Designing a minibinder for a PITH domain

The surface this binder covers belongs to a PITH domain-containing protein from Symbiodiniaceae. It combines an acidic loop, a short helix bearing a proline, and a strand with the loop that follows it. All structures and binding outcomes here are computed, and none has been measured.

Target sequence: MAGTVAPLDEFVEKAQLECLNEDKANPVANILDPSPDTFLSSDENVDHQLLLKVQFRVPVKLQSIRILGEEDETAPQSVKLFLDKVNMGFEDAEEEAVQELALTPANVGGEPVLLRFVKFQNVSSLQLFFQDNCGAPVTRIKRIEFLGQPASSMDMKDWKPVKG

Starting binder, 78 residues: SRYHFETIEEAEEVIDVLAEQVERLIAEGASPREFNAKLAELRDVLAAVEALPPSKRQSAAIRRVNWRMELIEHALSQ

Predicted structure:
Amino acid sequence: MAGTVAPLDEFVEKAQLECLNEDKANPVANILDPSPDTFLSSDENVDHQLLLKVQFRVPVKLQSIRILGEEDETAPQSVKLFLDKVNMGFEDAEEEAVQELALTPANVGGEPVLLRFVKFQNVSSLQLFFQDNCGAPVTRIKRIEFLGQPASSMDMKDWKPVKG
Amino acid sequence: SRYHFETIEEAEEVIDVLAEQVERLIAEGASPREFNAKLAELRDVLAAVEALPPSKRQSAAIRRVNWRMELIEHALSQ
Repeated sequence: MAGTVAPLDEFVEKAQLECLNEDKANPVANILDPSPDTFLSSDENVDHQLLLKVQFRVPVKLQSIRILGEEDETAPQSVKLFLDKVNMGFEDAEEEAVQELALTPANVGGEPVLLRFVKFQNVSSLQLFFQDNCGAPVTRIKRIEFLGQPASSMDMKDWKPVKG
Repeated sequence: SRYHFETIEEAEEVIDVLAEQVERLIAEGASPREFNAKLAELRDVLAAVEALPPSKRQSAAIRRVNWRMELIEHALSQ
């Protein structure tokens, strides 16, 4: 039972989802919507980049992320991940990321992207910088699914008493 | 045979046509021979796009061509 990986949707603070450069008509809340017709979009009057900020209700162990897009030029390609940044803006995305993702067609179609698990053991918030896409003037993201487990419940269940 | 573009607009028009062709080949379940022929064509287009002056539009065009080649390679691996 230890190491079970499952969707973390119930642990996402939906009211605190924030995205810089979102198109207000296609806002960040859409990444949690399973509808095939909804998406988060960047603002075509600005550029293609997005900075998504996610808070978790409890610290989590992130194992992988699904980032779904259309198989067209609006699909995200280059994504930088940061942990627990406070008031992060686009200028801060020039800093060294905890991990950089290069999304493949398989990933865009729903295959999870594995994270460097040792670095994602106790995540209270995650920042995703969608740096580049597949060549369109806007980026569109249909869904993001965070996979893993709550950090505290797994750690407690695996711990054994000293006396044996 | 080989592609040559004088403007980014010419490149974008060719890429639009090729993107539609790639989409159709994947949807129809084209043969490996057909996919490999399209990859060769896309490589020629890529070289021609890379010869254009650097710009944000040229960078985007390069990403478009590379993405379409990746989609074909993914289809071939299925």

The starting design binds through its third helix. Binder R64 and R68 form salt bridges with target E73, and binder R63 hydrogen-bonds to the backbone of target N133. Binder W67 lies among target D72, T104, P105, V108 and C134, while binder E70, L71 and H74 gather around target P105. Substitutions always refer to the binder, and each round is compared with the baseline, the best design so far.

1. Would R68F/E70D change how the binder is predicted to bind? Yes, far more weakly, with no reliable placement on the target. Phenylalanine cannot form the salt bridge that R68 makes with target E73, and aspartate shortens the side chain resting against target P105. Either change could be responsible.

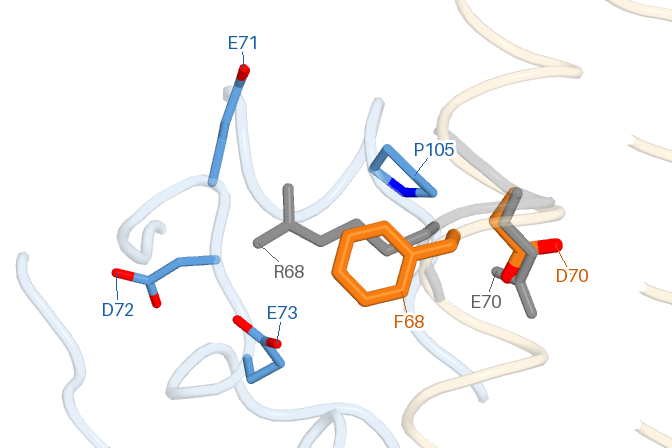
R68F/E70D near target E71, D72, E73 and P105, with old side chains in gray, new ones in orange and target residues in blue. Each close-up shows one of several predicted models, with close polar atoms joined by dashes; the text counts only contacts that most of the models share.

2. Does the R68Y/E70D variant hold onto the target as well as before? No, its predicted hold is much poorer, and its position is uncertain. Tyrosine offers a hydroxyl that could hydrogen-bond to target E73, but this does not rescue the pair. Because E70D is present again, the aromatic ring cannot be blamed alone.

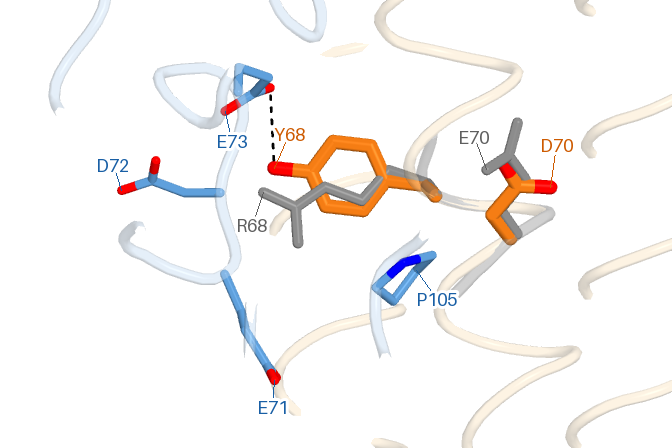
R68Y/E70D near target E71, D72, E73 and P105.

3. Does E70R/L71Q strengthen or weaken the modelled complex? It weakens it greatly, leaving no dependable binding arrangement. Both original residues touch target P105, and binder L71 also meets target E71. Trading leucine for a polar amide may spoil the nonpolar cover over the proline, though the charge reversal at 70 could also matter.

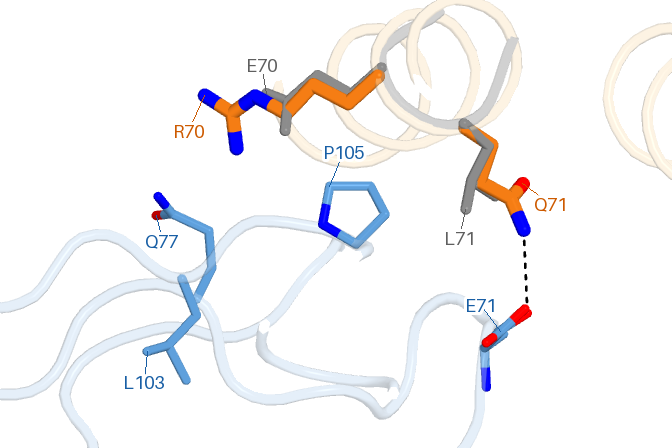
E70R/L71Q near target E71, Q77, L103 and P105.

4. Would R68Q alter predicted binding? Yes, it becomes far weaker, and the binder finds no convincing position. This lone substitution shows that position 68 matters. Glutamine apparently cannot replace what arginine provides beside target E73, although that does not prove a salt bridge is the only solution.

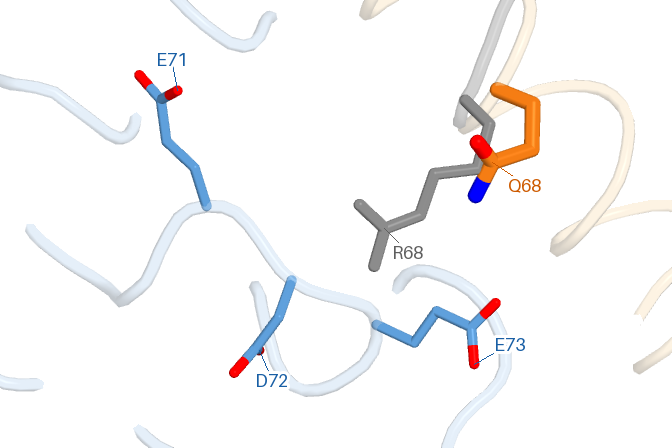
R68Q beside target E71, D72 and E73.

5. Does the E70M variant keep its hold on the target? Yes, and it is predicted to hold better. Glutamate touches only target P105, whereas methionine reaches T104 as well. A flexible, uncharged side chain probably suits the proline's nonpolar ring, and it removes a negative charge near an acidic surface. E70M enters the baseline.

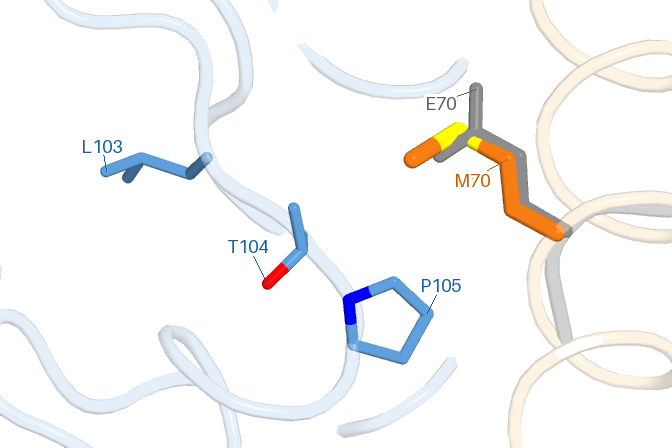
E70M beside target L103, T104 and P105.

6. Does R63I/M70F strengthen or weaken the predicted complex? It weakens it sharply, and the docking becomes unreliable. In the baseline, binder R63 forms a salt bridge with target D132 as well as its hydrogen bond to the N133 backbone. An isoleucine side chain can make neither. Phenylalanine also puts a rigid ring where methionine meets target T104 and P105, so the cause stays open.

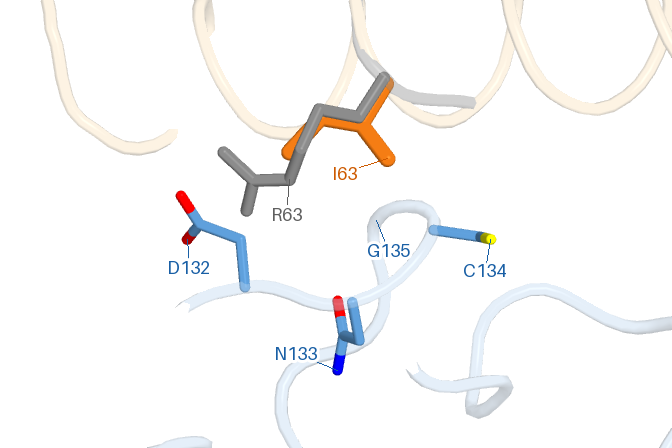
R63I, laid onto the earlier design's pose, near target D132, N133, C134 and G135.

7. Would R68M/L71N bind any differently from the baseline? Yes, far more weakly in the prediction, with no trustworthy placement. Methionine gives up the polar pairing with target E73, while asparagine brings a short polar group to target P105. Each plausibly mismatches its partner.

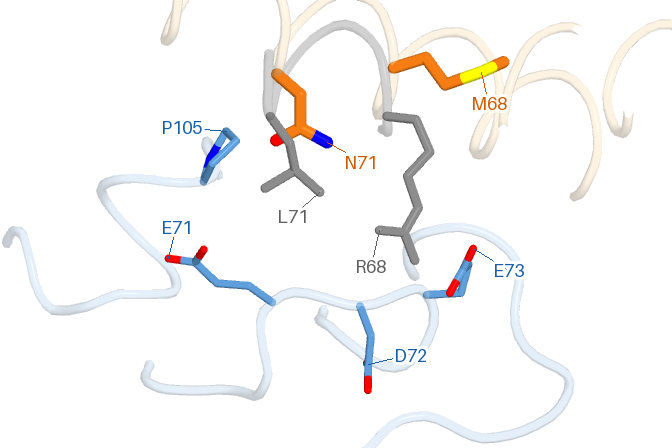
R68M/L71N near target E71, D72, E73 and P105.

8. Does the M70L/L71V variant hold on as well as the baseline? No, its modelled grip is much weaker. Leucine at 70 keeps target P105 but loses T104, and valine at 71 only grazes P105 and misses target E71. Binder W67 also loses its hydrogen bond to the target D72 backbone and its contact with A75. Both new residues are nonpolar, which suggests that reach and shape matter too.

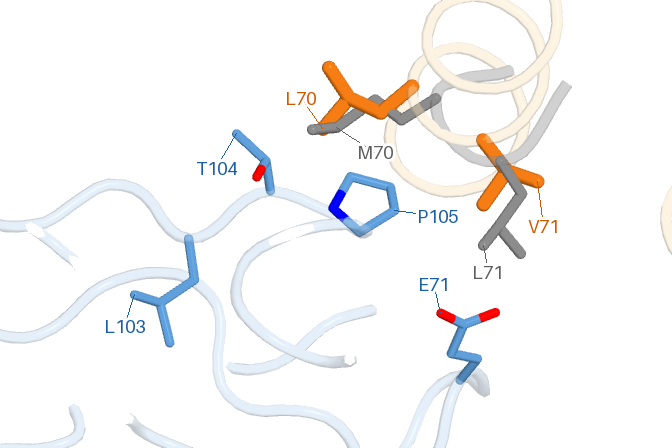
M70L/L71V near target E71, L103, T104 and P105.

9. Does A60V/M70F strengthen or weaken the complex? It is predicted to weaken it severely, with no settled binding position. Binder A60 sits against target G135, where a branched valine might fit awkwardly. M70F has now appeared in two much weaker variants, which makes it suspect, but it has not been tested alone.

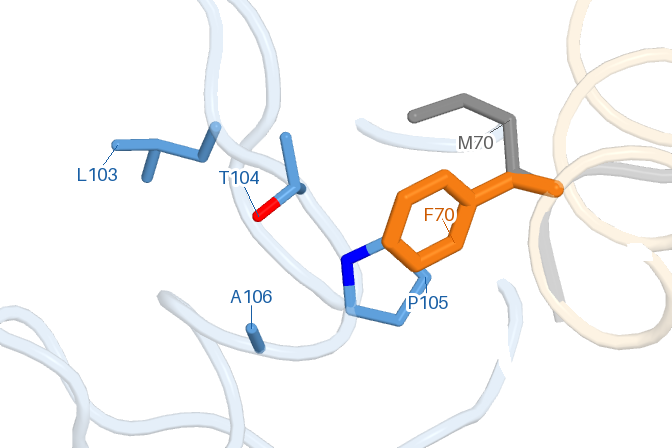
M70F, laid onto the earlier design's pose, near target L103, T104, P105 and A106.

10. Would A19V/R63P make a difference to predicted binding? Yes, it is far weaker, and the binder cannot be placed with confidence. A19, in the binder's first helix, only brushes target E73. The likelier cause is proline at 63, which removes the arginine's links to target D132 and N133 and may distort the binding helix.

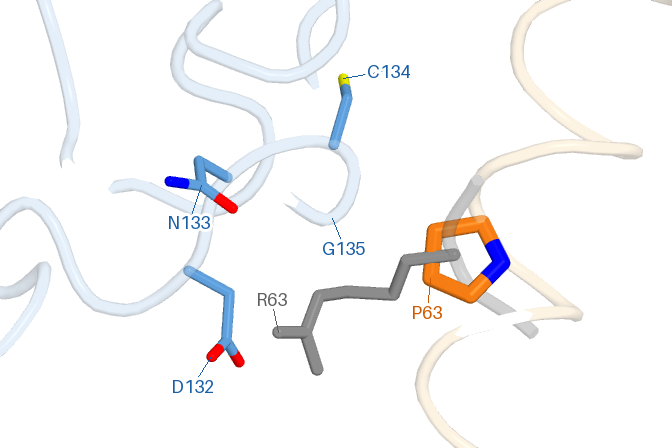
R63P near target D132, N133, C134 and G135.

11. Does the A60R/L71R variant hold the target as well as before? Yes, about equally well in the prediction. Binder R60 keeps target G135 and adds P137. Binder R71 keeps leucine's contacts and gains a salt bridge with target E71, its long hydrocarbon stem presumably standing in for leucine. However, binder W67 loses its hydrogen bond to target D72 and its contacts with A75 and T104, so gains and losses may cancel. The baseline stays unchanged.

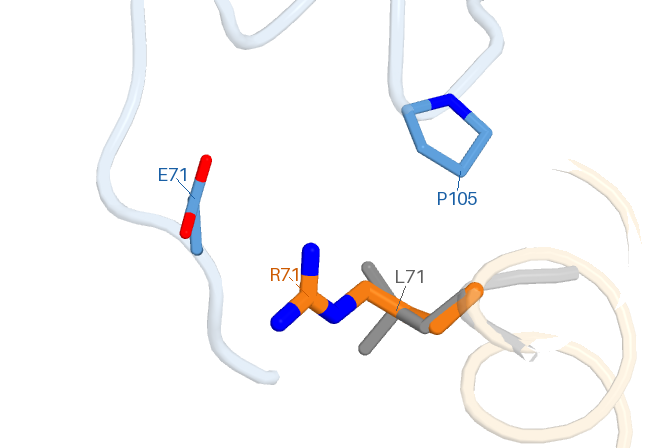
L71R beside target E71 and P105.

12. Does L71F strengthen or weaken the modelled complex? It weakens it greatly. Phenylalanine touches target E71 and P105 just as leucine does. Binder W67 loses target A75, but that also happens in round 11 without a net cost, so the contacts do not explain the drop. The rigid ring may simply fit poorly.

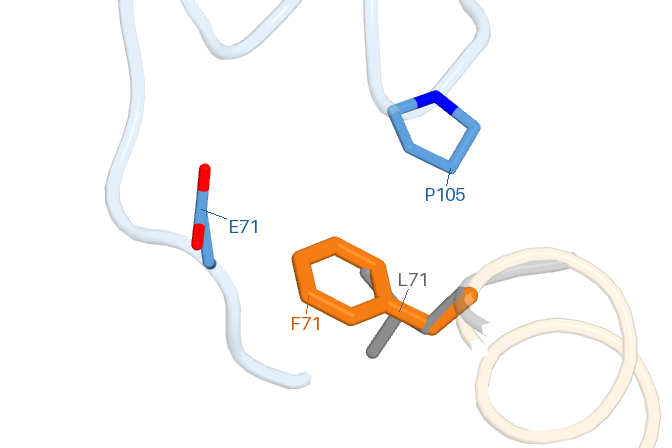
L71F beside target E71 and P105.

13. Would R33E/R68H bind differently from the baseline? Yes, it is predicted to bind more strongly. Histidine replaces the salt bridge to target E73 with a hydrogen bond, so arginine is not essential at 68. Position 33, in the binder's second helix, has no lasting target contact before or after. Binder W67 loses its hydrogen bond to target D72 and its contacts with A75 and T104, so the contacts offer no clear reason for the gain. Neither substitution can claim sole credit, and both join the baseline.

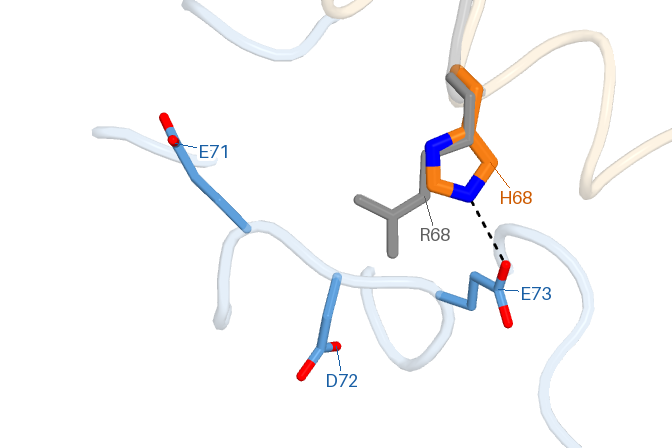
R68H beside target E71, D72 and E73.

14. Does the A19R/H74Y variant hold on as well as the baseline? Yes, and its computed hold is better still. Where alanine hardly reaches target E73, R19 forms a salt bridge, perhaps restoring the charge pairing given up at 68. Tyrosine keeps histidine's contacts with target P105 and A106, and its larger ring may cover them better. Both are carried forward.

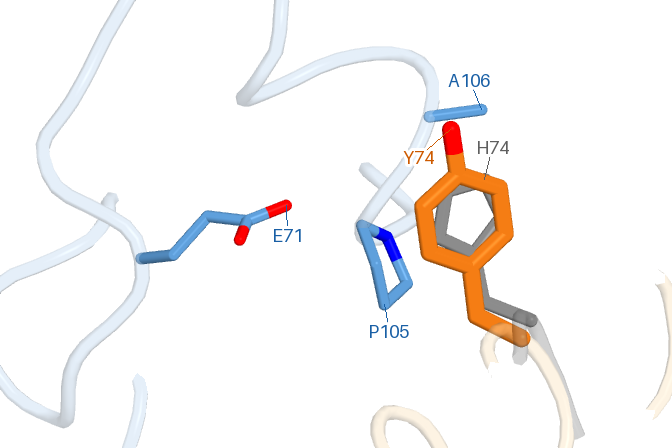
H74Y near target E71, P105 and A106.

15. Does E23R/Y74H strengthen or weaken the predicted complex? It weakens it. Neither residue at binder position 23 makes a persistent target contact. Histidine at 74 still touches target P105 and A106, but the backbone hydrogen bond between binder R64 and target C134 disappears. This fits a preference for tyrosine, though E23R could contribute. The baseline stands.

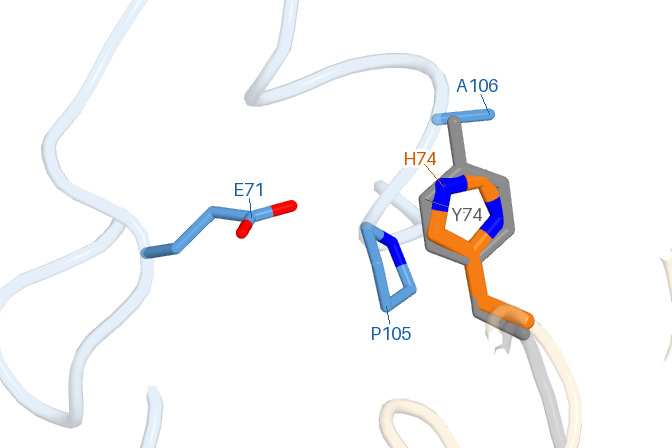
Y74H near target E71, P105 and A106.

The best design overall comes from round 14 and carries A19R/R33E/R68H/E70M/H74Y. It is predicted to bind far better than the start, with a confidently modelled interface.

Final binder: SRYHFETIEEAEEVIDVLREQVERLIAEGASPEEFNAKLAELRDVLAAVEALPPSKRQSAAIRRVNWHMMLIEYALSQ

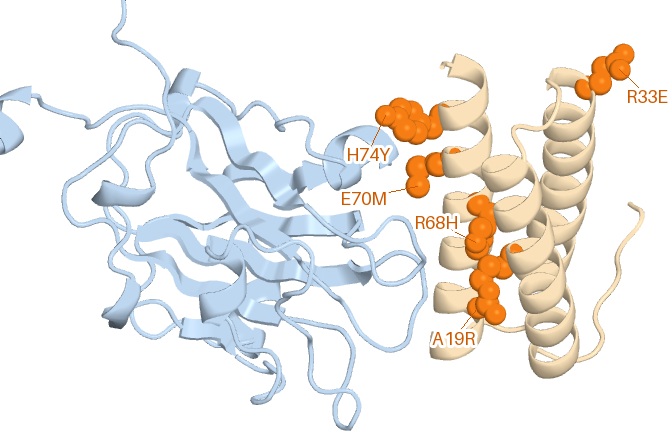
The final complex, with the target in pale blue, the binder in pale orange and side chains that differ from the start as orange spheres.

For this target, the predictions favor polar partners for its acidic residues and well-fitted cover for its proline. Binder R19 and R64 pair with target E73, with histidine alongside at 68, and binder R63 engages target D132 and N133. Binder W67 spans the acidic loop, P105 and C134, although it and R64 are never varied. Around target P105, the favored residues are methionine at 70, leucine at 71 and probably tyrosine at 74. Arginine at 71 is tolerated together with arginine at 60.

The clearest substitutions to avoid are R68Q and L71F, each predicted to be very costly alone. Evidence from paired substitutions also argues against replacing R63, using phenylalanine, tyrosine or methionine at 68, putting aspartate or phenylalanine at 70, and shortening the side chain at 71.